A binder to this site on a Shewanella sulfurtransferase of the TusA family faces a mixed surface. Glutamates and aspartates crowd a stretch of helix and loop, while nonpolar side chains and several basic residues lie nearby. The chemical problem is to cover the nonpolar groups while giving the charged ones partners to replace the water they lose.

The target sequence is: MQIFDLKTTRCPEAMIYVRRALSSAISDNFKGDLQLRTIEQSMKRDLPYYLAQLEHSDVKLISAITSPLEESVKERWLEDAEAIEDDLLNIDEQIIFNIKFS

The starting antibody Fv is: VH: QVQLVQSGAEVRKPGASVTVSCKTSGYTSTDLSIVWVRQAPGQGLEWMGVIYRRRGTKYFAQKFKGRVTLTRDTSTSTVFMELSSLRSDDTAIYYCARYGTLPLRFGSTWALVFWGQGTLVTVSS VL: DIVMTQSPLSLPVTPGEAASISCRSSQSLLSSDGSTYLDWYLQKPGQSPQLLIYLVSNRATGVPHRFSGSGSGTEFTLKISRVEAEDVGVYYCMQDLKTGTFGQGTKVEIK

Computed backbone of the complex, before any changes:
Amino acid sequence: MQIFDLKTTRCPEAMIYVRRALSSAISDNFKGDLQLRTIEQSMKRDLPYYLAQLEHSDVKLISAITSPLEESVKERWLEDAEAIEDDLLNIDEQIIFNIKFS
Amino acid sequence: QVQLVQSGAEVRKPGASVTVSCKTSGYTSTDLSIVWVRQAPGQGLEWMGVIYRRRGTKYFAQKFKGRVTLTRDTSTSTVFMELSSLRSDDTAIYYCARYGTLPLRFGSTWALVFWGQGTLVTVSS
Amino acid sequence: DIVMTQSPLSLPVTPGEAASISCRSSQSLLSSDGSTYLDWYLQKPGQSPQLLIYLVSNRATGVPHRFSGSGSGTEFTLKISRVEAEDVGVYYCMQDLKTGTFGQGTKVEIK
């Protein structure tokens, strides 16, 4: 299981990073499970759409689950150089996508 | 290229205080946390404390709580470590270290990539 | 504070021989963000420490492939597949969950 935590990254950057990472993993013949985590709600539509357009039968979206965002996770993000308090305003959930590379 | 330059060697008597400075230079010098580590003669590395960039949050190893003060001056990209109530067993080389960004297959992380040259602090009667 | 215990503390090796260093933590180093915050450092004689391995198994820039890290939870291993003369020094594991803690160090030397 690999984890790709986008933390507080928003679109358009979030989907740019995701497309680059998925393309790189396909190119490297990565096999296994990937858990992608994001606070960006638009990805509920955008990621499944992107995966459907790939025409790649070996890369499959297994699930998309909305989960509460734990305060301990927020605290670690705020200690990261990339996040600030405003990034987390009214953010109480994240989406967890499980993607299988067969 | 990120560099950490520490202040020069210090000699102190027991009971005194010492301040060691750590100046960061380079294109990313203002944005990441600073950790302080010491090494007594012939001994291993000992983690002392950290000051984080975002909130200025500080954490200390239990051994040093109450004796170590970490401050910073963002205008000069300098962090200061003050150790008070010095004892002879505080004689050590004191290092500052800075987090740097490191790649992962998915995303990135950070670890102590950049280290200062060390500052010898001698505590003797 | 999380205690880090290294074994062995002294490791004399013949050049070309494999070396293995164990590190154990008093509690799991798995963070709720899914990462395991265990790093390895090498301090060569007369030098500042340098990052060798981050997040259990990732080699820092410029670190030869003969170095590999593994482990999970509370038990971790650094391996050197073929020790070279330039690998002499003291190896430290460090946990970095919130505060840090170094292991005692393992001195690797040529015999």

All structures and effects on binding here come from computation rather than measurement, and may be mistaken. Residues are numbered sequentially along each chain, not by an antibody convention. Each candidate is compared with the template, the best design up to that point.

## Candidate 1: light-chain G34

Light-chain G34->L is expected to hurt. The glycine only grazes target I3, and the mutant cannot be placed reliably on the target. The loop may need glycine's small size or backbone freedom.

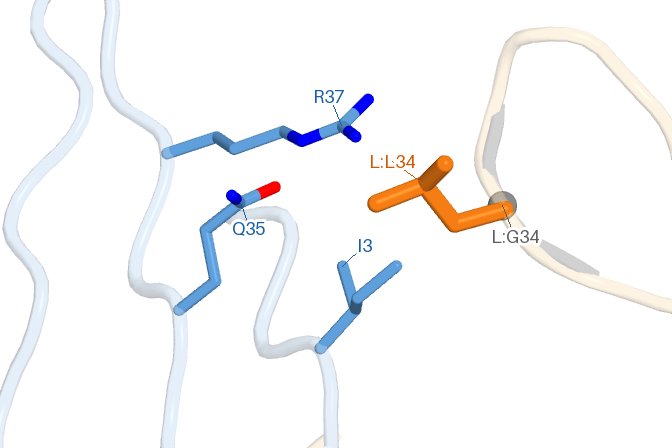
Light-chain G34->L is shown with target I3, Q35 and R37, with the old side chain gray, the new one orange and the target's residues blue. These views use one predicted model apiece and draw its polar contacts as dashes; only those that persist from model to model count as bonds in the text.

## Candidate 2: heavy-chain R53 and R54

Together, heavy-chain R53->L and R54->F are disfavored by the calculation. In the template, R53 packs against target A81 and hydrogen-bonds to its backbone, while R54 lies against target L78 and I84 and bonds to the backbone of A83. Neither new side chain can donate a hydrogen bond, but the mutant's pose is uncertain and the two effects cannot be separated.

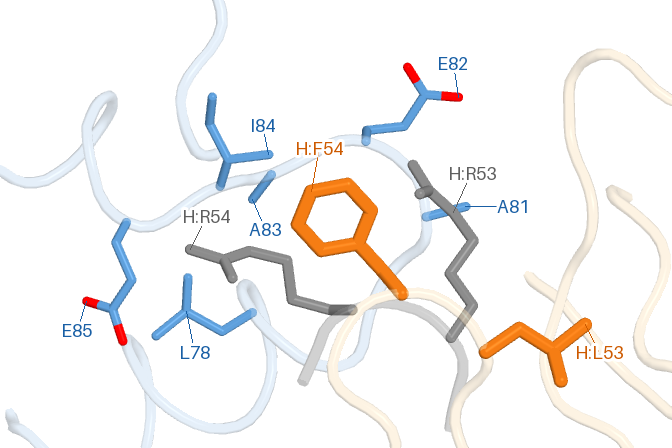
Heavy-chain R53->L and R54->F are shown with target L78, A81, A83 and I84.

## Candidate 3: heavy-chain R53

Heavy-chain R53->A is computed to be about neutral, so the template stays. Alanine gives up the contacts with target A81 and only brushes E79. Small shifts may compensate: heavy-chain S33 replaces Y52 against target E79, and heavy-chain R55 meets target E75. The arginine appears dispensable here.

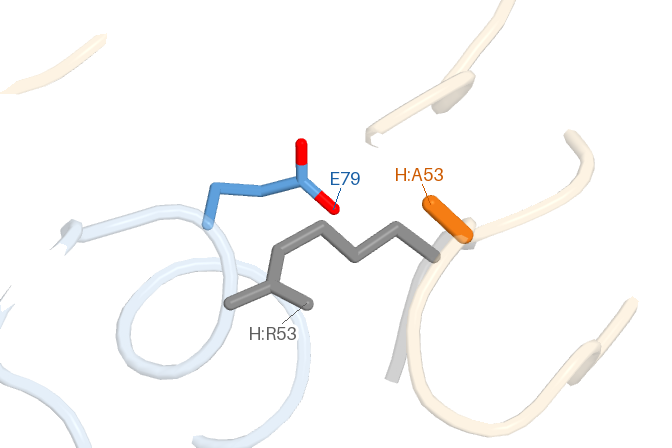
Heavy-chain R53->A is shown with target E79.

## Candidate 4: heavy-chain R105

The calculation disfavors heavy-chain R105->T. The arginine forms a salt bridge with target D28 and rests against F30. With no dependable model of the mutant complex, it is unclear whether the cost lies in lost contacts or in threonine's branching next to the backbone.

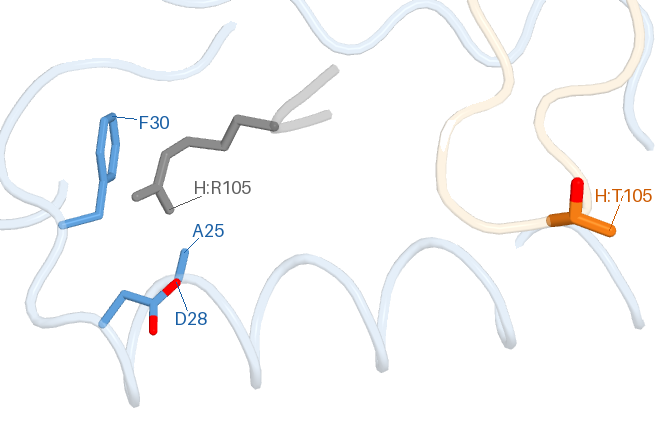
Heavy-chain R105->T is shown with target A25, D28 and F30.

## Candidate 5: heavy-chain G107 and light-chain Y37

Combining heavy-chain G107->I with light-chain Y37->L is computed to be unfavorable. The glycine lightly touches target F4, and the tyrosine packs against target R76. Crowding at the first position or loss of the aromatic side chain at the second could be responsible, but the mutant's placement is unresolved.

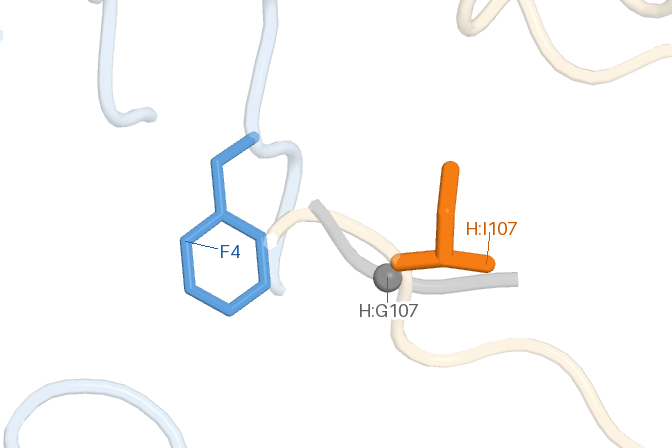
Heavy-chain G107->I is shown with target F4.

## Candidate 6: heavy-chain R54

Heavy-chain R54->Y is expected to hurt, and it yields no trustworthy pose. Tyrosine could offer a surface to target L78 and I84, but it lacks arginine's charge and the flexible reach that brings it to the A83 backbone. Both candidates with a ring here fare worse, suggesting that arginine better suits this acidic region.

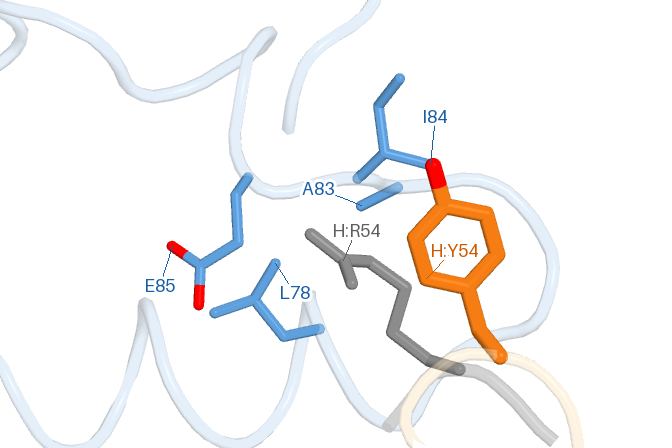
Heavy-chain R54->Y is shown with target L78, A83, I84 and E85.

## Candidate 7: heavy-chain W110

Heavy-chain W110->V is favored by the calculation and enters the template. Valine keeps tryptophan's packing against target E79 and D80 and adds R76. Heavy-chain T101 and S108 gain hydrogen bonds to target D80, although heavy-chain F106 loses touch with target A25. The smaller side chain plausibly lets the CDR-H3 loop settle closer.

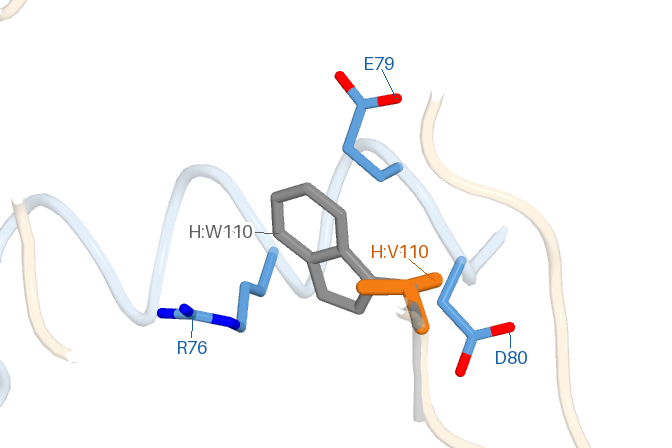
Heavy-chain W110->V is shown with target R76, E79 and D80.

## Candidate 8: light-chain Y37

Light-chain Y37->F is computed to be strongly unfavorable. The tyrosine's packing against target R76 does not explain this, since phenylalanine keeps the ring, and no reliable mutant pose is available. Only the hydroxyl is removed, which points to a polar role for that group.

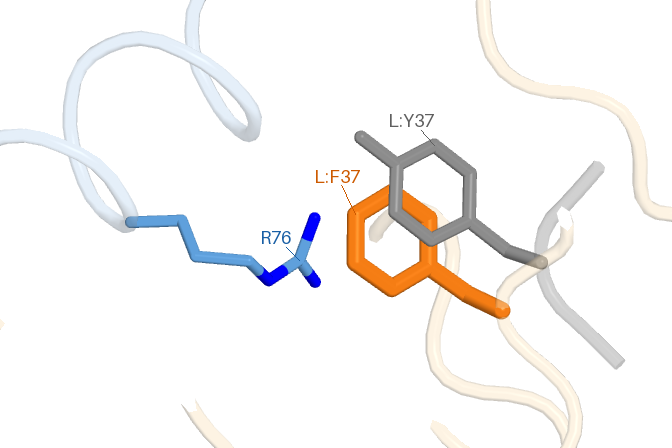
Light-chain Y37->F is shown with target R76.

## Candidate 9: light-chain G34

Light-chain G34->Q is expected to hurt greatly. In the present template, the glycine skims target Q35, R37 and I96. Glutamine, like leucine, leaves the complex poorly defined, so the likely difficulty is size or backbone shape rather than polarity.

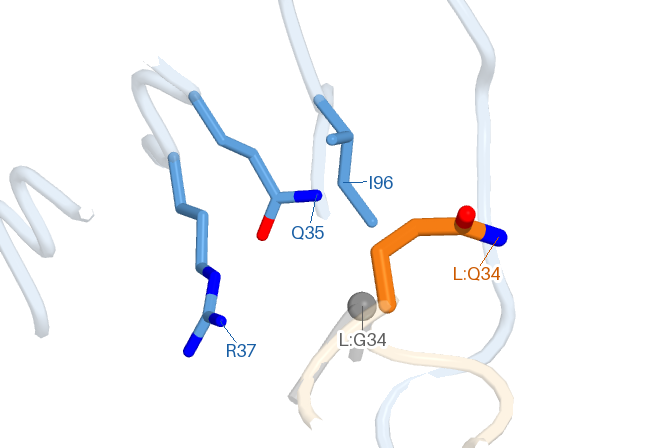
Light-chain G34->Q is shown with target Q35, R37 and I96.

## Candidate 10: light-chain D33

The calculation strongly disfavors light-chain D33->E. The aspartate packs against target V73, and its backbone hydrogen-bonds to target R37. Glutamate keeps the charge but adds a methylene group, which may not fit, although the mutant's pose is too uncertain to confirm this.

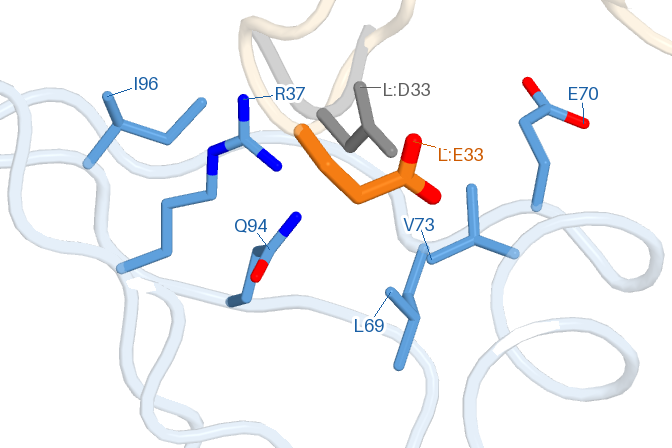
Light-chain D33->E is shown with target R37, E70 and V73.

## Candidate 11: light-chain D33

Light-chain D33->V is expected to make little difference and is not kept. Valine preserves both the backbone bond to target R37 and the packing against V73, while the heavy chain trades some hydrogen bonds for packing. Compactness seems to matter more than charge at this position.

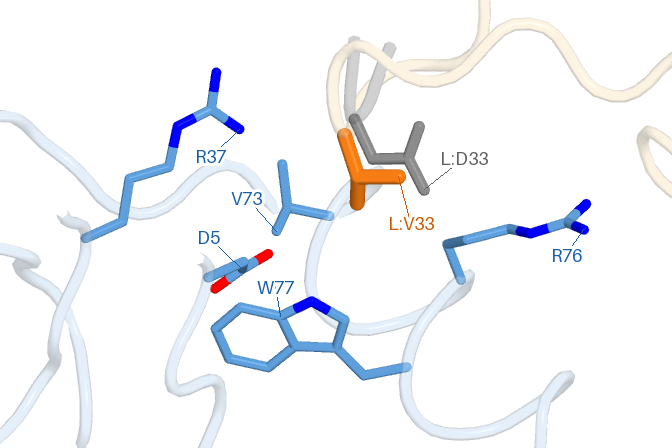
Light-chain D33->V is shown with target R37, V73 and R76.

## Candidate 12: heavy-chain Y52 and light-chain S35

Heavy-chain Y52->R with light-chain S35->Y is computed to be highly favorable, and both join the template. Heavy-chain R52 packs against target E79, where tyrosine touches both E75 and E79. Light-chain Y35 exchanges serine's hydrogen bond to target R37 for packing against I3 and D5. Elsewhere, heavy-chain F106 regains target A25, while hydrogen bonds to target E75 and D80 are lost. A positive charge beside the acidic helix and a broad ring on the strand could each contribute, but neither mutation is tested alone.

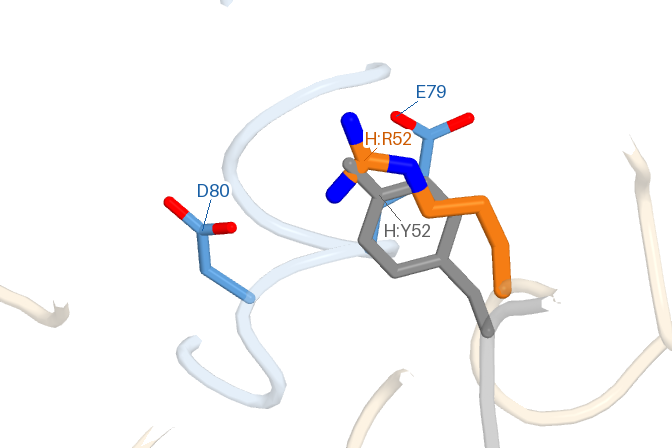
Heavy-chain Y52->R is shown with target E79 and D80.

## Candidate 13: heavy-chain L32

The calculation is roughly indifferent to heavy-chain L32->R, and leucine stays. Either side chain makes only glancing contact with target D80, though heavy-chain R53 gains a bond to the backbone of target A81. Merely placing a positive charge near an acid is apparently not enough.

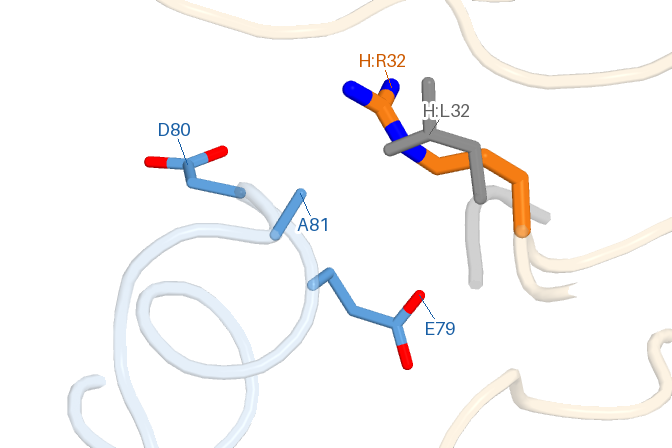
Heavy-chain L32->R is shown with target E79, D80 and A81.

## Candidate 14: heavy-chain R105

Heavy-chain R105->N is computed to be about neutral and is not carried forward. The salt bridge to target D28 and the packing against F30 give way to a hydrogen bond with Q2. The salt bridge therefore looks replaceable, and threonine's penalty, seen in an earlier template, may reflect its shape.

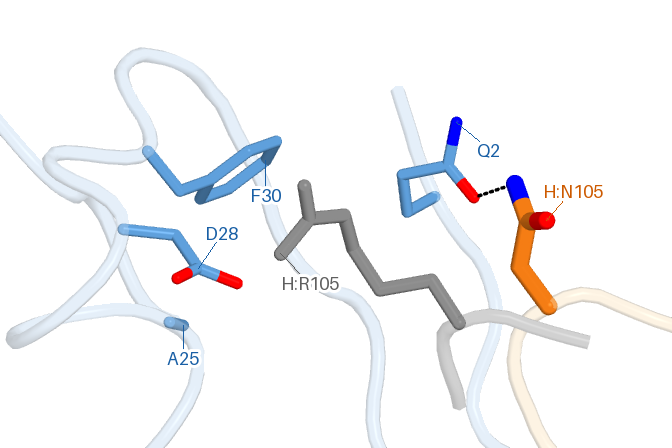
Heavy-chain R105->N is shown with target Q2, D28 and F30.

## Candidate 15: heavy-chain R55 and G107

Heavy-chain R55->S and G107->A together are expected neither to help nor to hurt appreciably, leaving the template unchanged. Serine replaces a salt bridge to target E85 with side-chain and backbone hydrogen bonds to E79, perhaps an even exchange. Alanine grazes target D5 much as glycine grazes F4.

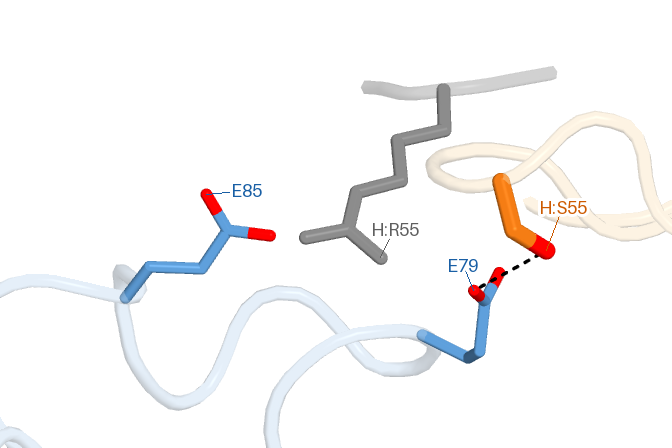
Heavy-chain R55->S is shown with target E79 and E85.

## Candidate 16: heavy-chain S29

Heavy-chain S29->R is strongly favored by the calculation and is kept. Serine has no persistent target contact, whereas arginine packs against target A81 and hydrogen-bonds to its backbone. Heavy-chain R52 also gains a salt bridge to target E75, and heavy-chain R53 bonds to the backbone of target D80. Light-chain S32 and D33 lose contacts with target R37 and V73, respectively. Arginine's length probably extends the interface along the target loop.

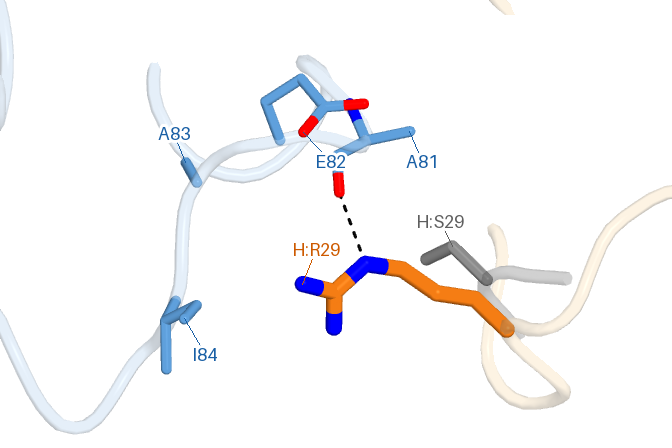
Heavy-chain S29->R is shown with target A81, E82, A83 and I84.

## The resulting design

Candidate 16 is the best overall, carrying heavy-chain S29->R, Y52->R and W110->V with light-chain S35->Y. It is computed to be far more favorable than the start, and its interface is modelled with confidence.

Its sequence is: VH: QVQLVQSGAEVRKPGASVTVSCKTSGYTRTDLSIVWVRQAPGQGLEWMGVIRRRRGTKYFAQKFKGRVTLTRDTSTSTVFMELSSLRSDDTAIYYCARYGTLPLRFGSTVALVFWGQGTLVTVSS VL: DIVMTQSPLSLPVTPGEAASISCRSSQSLLSSDGYTYLDWYLQKPGQSPQLLIYLVSNRATGVPHRFSGSGSGTEFTLKISRVEAEDVGVYYCMQDLKTGTFGQGTKVEIK

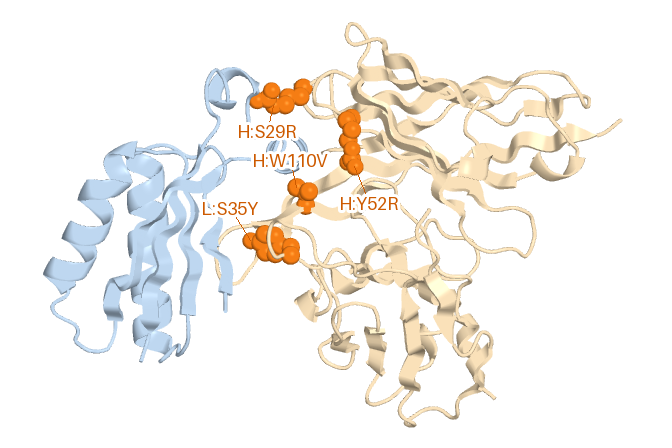
The whole final complex is shown with the target pale blue, the binder pale orange and the side chains that differ from the start as orange spheres.

Against the target's acidic helix and loop, the predictions favor long, positive hydrogen-bond donors that reach a definite partner. In the final model, heavy-chain R29 meets the backbone of target A81, heavy-chain R52 pairs with target E75 and E79, and heavy-chain R54 pairs with target E71 and E85. Compact valine is preferred to tryptophan at heavy-chain 110, against target E79 and D80. Heavy-chain F106 covers the nonpolar patch around target F4, A21, A25, F30 and L34, although no candidate tests it.

On the light chain, the predictions favor glycine at 34, a short side chain at 33, and tyrosine at 37, which both packs against target R76 and hydrogen-bonds to it in the final model. Light-chain Y35, lying against target I3, is supported only in company with heavy-chain R52.

Heavy-chain 32, 53, 55, 105 and 107 each tolerate at least one substitution. The changes that the predictions advise against are an aromatic ring at heavy-chain 54, threonine at heavy-chain 105, glutamate at light-chain 33, bulk at light-chain 34 and loss of the hydroxyl at light-chain 37.